# Replacements in a nanobody against a cis-CaaD-like tautomerase

The target was a tautomerase cis-CaaD-like domain-containing protein from leotiomyceta.

Target sequence: MPRWLIQHSPNTLTPEEKSHLAQQITQAYVGFGLPAFYVQVHFIEQPAGTSFIGGEQHPNFVALTIYHLARTMTSDEQRQGFLKRIDAFLTPMFEPKGIDWEYFVTEAPRDLWKINGLAPPAAGSEEEKVWVRENRPVRF

Starting nanobody, numbered sequentially rather than by an antibody scheme: EVQLVESGGGLVQPGRSLTLSCAASGFISDMSSMGWYRQAPGKQRELVAAIGKVYTMYADSVKGRFTISRDNAKNSIYLQMNSLRPEDTALYYCAAFELLSGDDYWGQGTQVTVSS

This is the structural model for those sequences.
């Protein structure tokens, strides 16, 4: 888990754009050392008439909620650097299309986290490296 | 200062192979992700292949034809491109990204042109 919930107006993102964004997001976390299967990117198209911004329907809006459990950021420098990384993914895709977008990042307690009934291994542990290599939850 | 230098691009006939190389100089965190991106005229830049410590990713359009590899001793990554098609014609970029610094590093690109 990182989990990215990407809610968007109808017809704002093409399947190709969704695939490219999901792959870029996954690359960043795998390069950081997380198992690829930890990374979830869910695109949720909002039906017409079901999403309101400032009390009005918005034809071209994207709302992203980003959840982290596997790692936490421990400094303002890391937090600002991560936001810069997010902006580098989103701005080139959204700004030229006239999309308005908003995101926030939330960190949750990792000890309230299970995958297939298993407690995920400690960050940086040898067990986590096994989960990286196997790209699936592994029982020890 | 980090610099990424691509090489190995060129003009090739359909069905042939090329190997792209990317050498990194300067300091790169050992947590950086490295990969290959490409951009054809009038299209957005897209991921081709990426490599982490033990995991690789490929765009669907290149799976089974392209292979990414890394040589940590030479601080380099490679892209072996087999069975090249005209639609593979693009400017190919090497890139490295750091998650928590937000820094990204891009090469200047190497042109690959696949035509008769």
């Amino acid at each position: 888990m990182p989990r990215w919930l990407i809610q968007h107006s109808p017809n704002t993102l093409t399947p190709e754009e969704k695939s490219h964004l999901a792959q870029q997001i996954t690359q960043a976390y795998v390069g950081f050392g997380l198992p690829a299967f930890y990374v979830q990117v869910h695109f949720i198209e909002q039906p017409a008439g079901t999403s309101f911004i400032g009390g009005e329907q918005h034809p071209n809006f994207v709302a992203l909620t980003i959840y982290h459990l596997a790692r936490t950021m421990t400094s303002d420098e890391q937090r600002q650097g991560f936001l810069k990384r997010i902006d580098a993914f989103l701005t080139p895709m959204f700004e030229p299309k006239g999309i308005d977008w908003e995101y926030f990042v939330t960190e949750a307690p990792r000890d309230l986290w299970k995958i297939n009934g298993l407690a995920p291994p400690a960050a940086g542990s040898e067990e986590e490296k096994v989960w990286v290599r196997e790209n699936r939850p592994v029982r020890f | 200062e980090v610099q990424l230098v691509e090489s190995g691009g060129g003009l090739v006939q359909p069905g042939r192979s090329l190997t792209l190389s990317c050498a990194a100089s300067g300091f790169i965190s050992d947590m950086s992700s490295m990969g290959w991106y490409r951009q054809a005229p009038g299209k957005q830049r897209e991921l081709v292949a990426a490599i982490g410590k033990v995991y690789t990713m490929y765009a669907d359009s290149v799976k089974g034809r392209f292979t990414i590899s890394r040589d940590n001793a030479k601080n380099s990554i490679y892209l072996q491109m087999n069975s090249l098609r005209p639609e593979d014609t693009a400017l190919y970029y090497c890139a490295a990204f750091e998650l928590l610094s937000g820094d990204d590093y891009w090469g200047q690109g190497t042109q690959v042109t696949v035509s008769s």

All structures were computed rather than measured, as was each verdict on whether a replacement helped binding, hurt it or left it alone.

1. L100Y changed a leucine in the nanobody's CDR3 loop that rested against the target's Phe32, Met73, Gln78 and Phe82. Predicted affinity rose, and the mutant became the current lead. Tyr100 kept the same partners, so its larger ring probably filled this mostly hydrophobic patch better. Nearby, the binder's Glu98 and Ser101 gained backbone hydrogen bonds to target Arg85, although Asp103 lost a salt bridge to target Lys84.

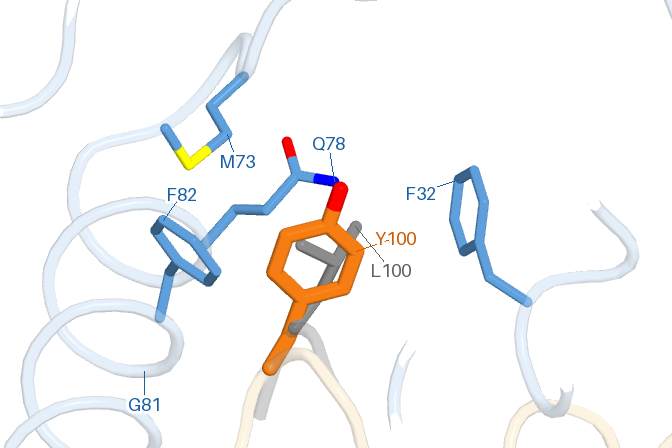
L100Y, with the old side chain in gray, the new one in orange, and target Phe32, Met73, Gln78, Gly81 and Phe82 in blue. In every panel, a dashed line is a polar contact in that particular model; a bond that most other predictions lack is treated as absent in the text.

2. S101W replaced the next CDR3 residue, a serine whose backbone hydrogen-bonded to target Arg85. The modelled interaction got much weaker. The nanobody could no longer be placed reliably, perhaps because tryptophan was too bulky to fit beside the helix carrying that arginine.

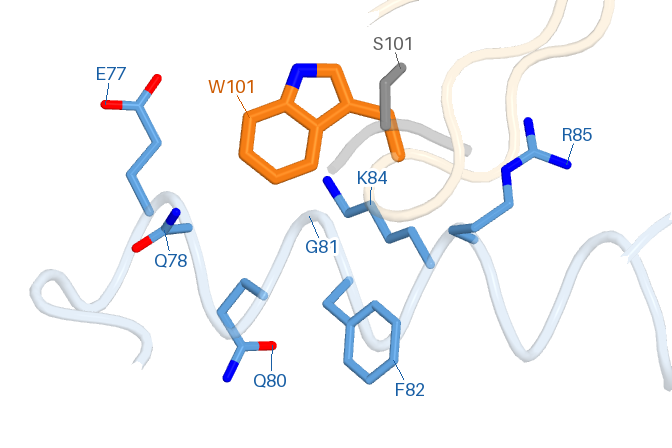
S101W laid onto the current lead's pose, near target Gln78, Gly81, Lys84 and Arg85.

3. F97G removed a CDR3 ring that lay against target Gln27 and Arg85. Predicted affinity fell sharply, and no trustworthy binding arrangement emerged. Glycine probably left a gap between these two helical residues while also loosening the loop.

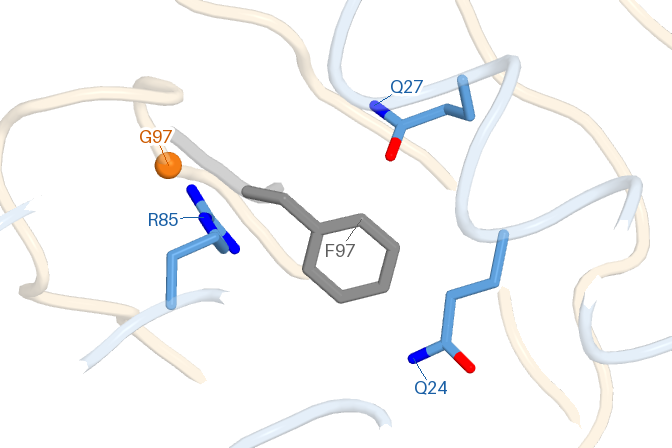
F97G with target Gln24, Gln27 and Arg85.

4. G102L added a side chain to a CDR3 glycine that only brushed target Gly81, Lys84, Arg85 and Ala88. The result was a large fall in predicted affinity, with the binder's position left uncertain. Glycine lets a backbone turn tightly and approach a helix closely, and leucine may have prevented either.

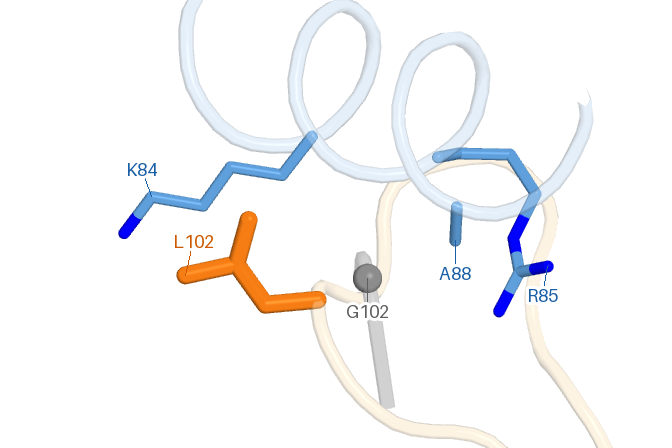
G102L overlaid on the current lead's pose, beside target Lys84, Arg85 and Ala88.

5. V54D put an acid in place of a CDR2 valine that contacted target Val132. The modelled interaction strengthened, and the replacement was carried forward. Asp54 only grazed that valine, while the binder's Ser33 gained a backbone hydrogen bond to target Gln27. A negative charge may have suited the neighbourhood of target Arg133, though no salt bridge appeared.

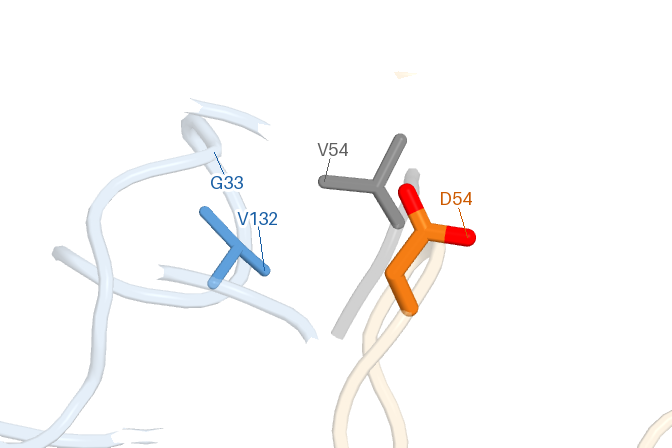
V54D with target Gly33 and Val132.

6. Y100D exchanged the CDR3 tyrosine lying on target Phe32, Met73, Gln78 and Phe82 for aspartate. Predicted affinity fell steeply. The nanobody shifted, and Asp100 merely skimmed target Glu77, Gln78 and Gly81. A short, charged side chain is costly to bury and was probably a poor match for the greasy surface that both leucine and tyrosine had covered.

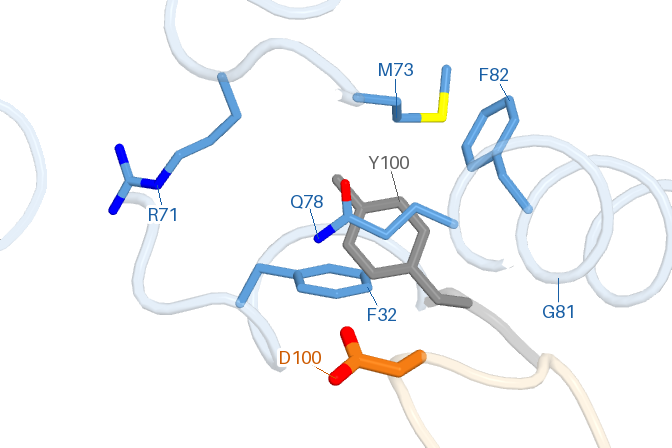
Y100D with target residues including Phe32, Met73, Gln78 and Phe82.

7. G35R placed arginine at a CDR1 glycine that made only faint contact with target Gln27. This mutant's modelled interaction was far weaker. Arg35 hydrogen-bonded to that glutamine's backbone, but the binder moved and its Ser33 lost hydrogen bonds to the same residue. The long side chain probably could not fit without displacing its surroundings.

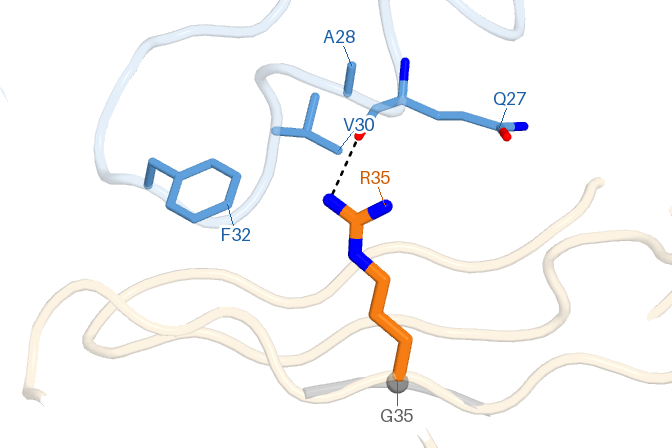
G35R with the earlier binder laid onto the new pose, showing target Gln27, Ala28, Val30 and Phe32.

8. K53D reversed the charge of a CDR2 lysine that had no lasting contact with the target. Predicted affinity rose, making this mutant the current lead. Asp53 had no steady partner either, so direct contacts did not explain the gain. Elsewhere, the backbones of binder Leu47, Tyr58 and Ala95 gained hydrogen bonds to target His20, Gln23 and Gln27, respectively, while binder Ser33 lost its hold on Gln27. The charge change may have subtly reseated the nanobody.

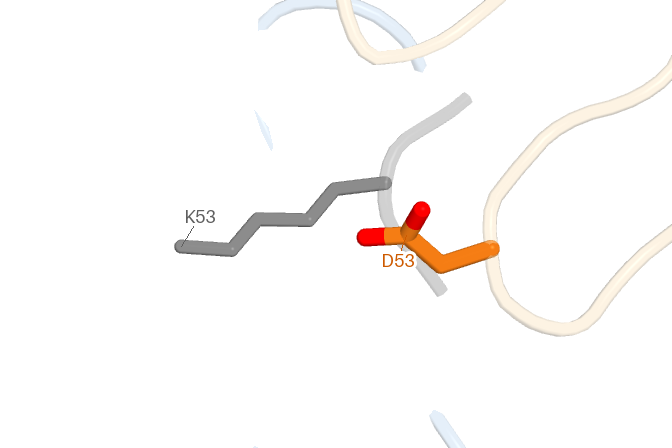
K53D, with no target residue near enough to be drawn.

9. G35E gave a glutamate to the CDR1 glycine that lightly touched target Gln27. The modelled interaction weakened greatly. Glu35 pressed against the glutamine, which gained a hydrogen bond from binder Ser33 but lost one from framework Tyr37. Since both charges had fared badly here, size was the likelier problem.

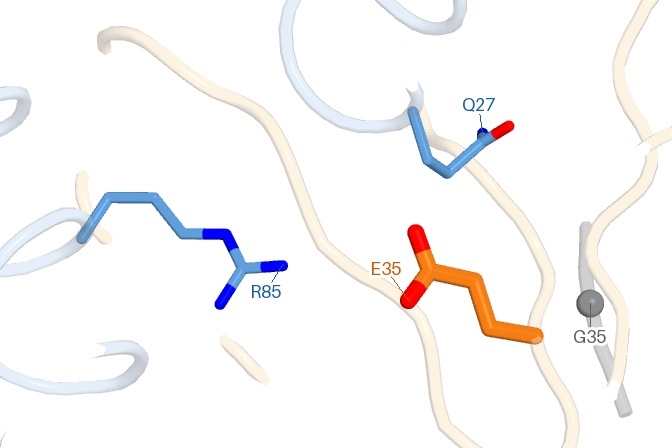
G35E with target Gln27 and Arg85.

10. S33A removed the hydroxyl from a CDR1 serine that by now only grazed target Gln27, Val30 and Gly31. The modelled interaction got stronger, and the replacement joined the current lead. Ala33 settled against target Val30. With the hydroxyl no longer hydrogen-bonding to the target, a small nonpolar group probably suited the spot better.

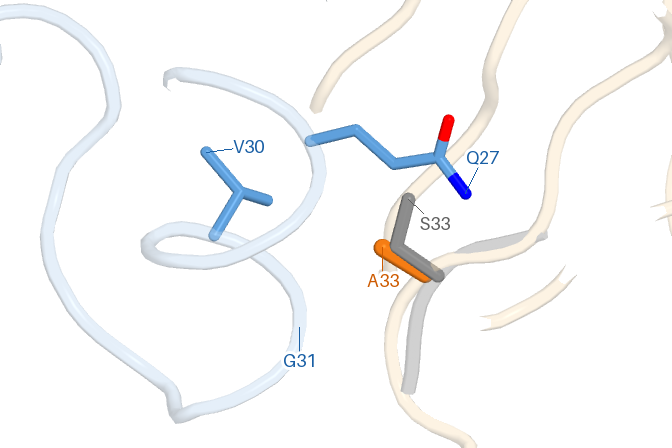
S33A with target Gln27, Val30 and Gly31.

11. L99G stripped the side chain from a CDR3 leucine nestled among target Ala28, Tyr29, Phe32 and Phe82. Predicted affinity fell a long way, and the complex had no dependable geometry. The likely cause was the loss of a hydrophobic anchor between two target helices.

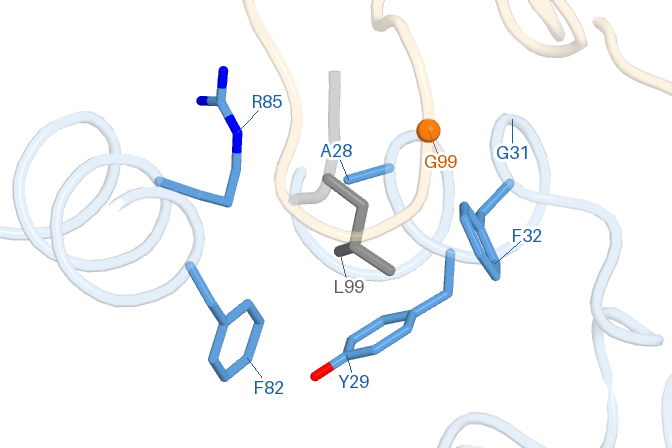
L99G laid onto the current lead's pose, among target Ala28, Tyr29, Phe32 and Phe82.

12. L99F offered a larger, aromatic side chain to the same leucine's partners, target Ala28, Tyr29, Phe32 and Phe82. A far weaker modelled interaction followed, again without a reliable placement. The pocket seemed to select for shape as well as hydrophobicity, accepting a branched leucine but not a rigid ring.

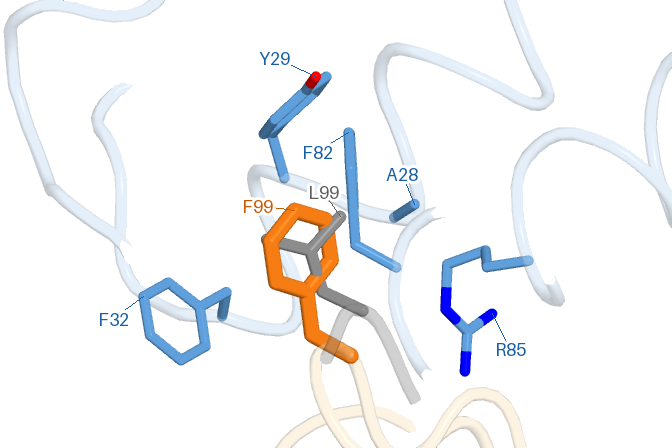
L99F with target Ala28, Tyr29, Phe32, Phe82 and Arg85.

13. D103P replaced a CDR3 aspartate that, in the current lead, formed a salt bridge with target Lys84 and a backbone hydrogen bond to target Arg85. Predicted affinity fell heavily, and no clear binding mode remained. Proline removes the charge and the backbone NH and also restricts the loop's shape, any of which could have mattered.

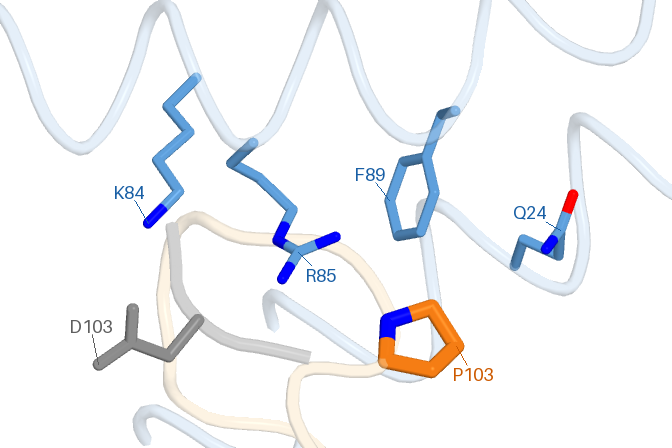
D103P overlaid on the current lead's pose, with target Gln24, Lys84, Arg85 and Phe89.

14. F97L put leucine in place of the CDR3 ring that now touched target Gln27, Arg85 and Phe89. The modelled interaction became much weaker. Leu97 scarcely reached those residues, and binder Ser32 and Ala33 lost their contacts with target Val30. Together with the glycine mutant, this suggested that the site needed the reach and flat face of phenylalanine.

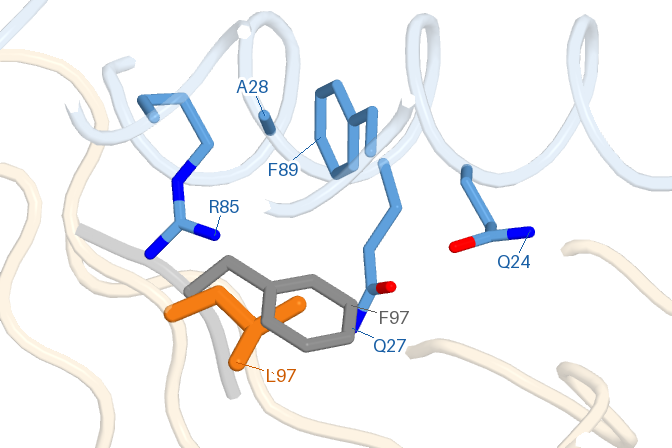
F97L with target Gln24, Gln27, Ala28, Arg85 and Phe89.

15. A33T introduced threonine at the CDR1 alanine resting on target Val30. Predicted affinity fell by a wide margin. Thr33 made only glancing contact with target Gln27, and binder Ser32, Tyr58 and Ala95 lost hydrogen bonds to the target. Alanine had now outperformed both hydroxyl-bearing residues, and threonine's extra branch may have added crowding.

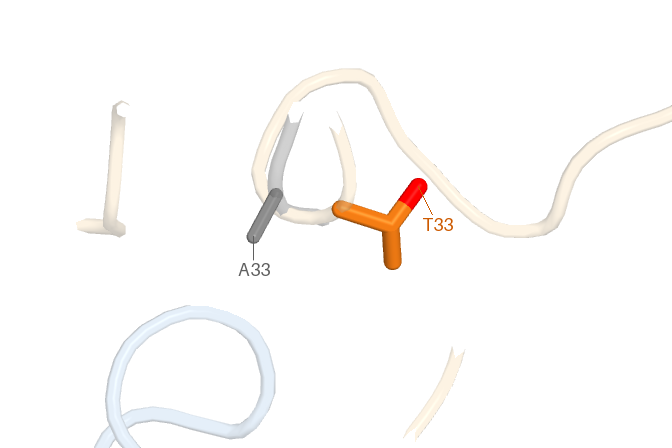
A33T with the earlier binder laid onto the new pose and no target residue close enough to show.

The best design was mutant 10, which carried S33A+K53D+V54D+L100Y. Its interface was confidently modelled, and its predicted affinity was far above that of the starting nanobody.

Final sequence: EVQLVESGGGLVQPGRSLTLSCAASGFISDMSAMGWYRQAPGKQRELVAAIGDDYTMYADSVKGRFTISRDNAKNSIYLQMNSLRPEDTALYYCAAFELYSGDDYWGQGTQVTVSS

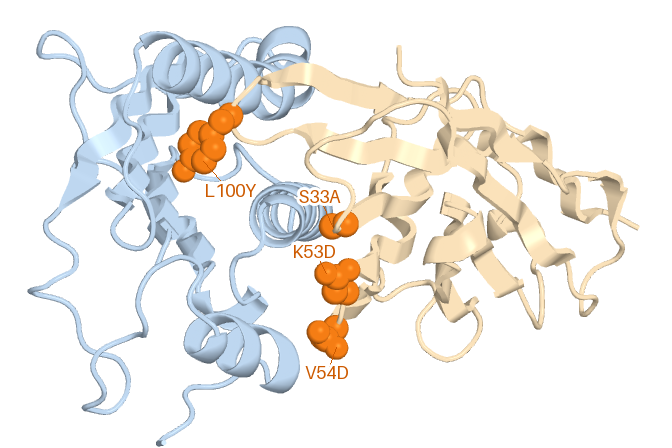
The final complex, with the target in pale blue, the binder in pale orange, and side chains that differ from the start as orange spheres.

The predictions favored a binder whose CDR3 laid well-fitted hydrophobic side chains across the target's helices. That meant a phenylalanine at 97 against target Gln27, Arg85 and Phe89, a leucine at 99 among target Ala28, Tyr29, Phe32 and Phe82, and a tyrosine at 100 on the patch around target Met73. Polar contacts bordered this core. In the best design, binder Asp103 and Asp104 formed salt bridges with target Lys84 and Arg85, respectively, and the loop's backbone also hydrogen-bonded to that arginine.

Outside CDR3, the predictions favored small binder residues near target Gln27 and Val30, namely alanine at 33 and glycine at 35, with framework Tyr37 hydrogen-bonding to the glutamine. They also preferred aspartates at binder positions 53 and 54, for less certain reasons. The replacements to avoid were those that added bulk at 33, 35, 101 or 102, shrank 97, resized 99 in either direction, put an acid at 100 or introduced proline at 103.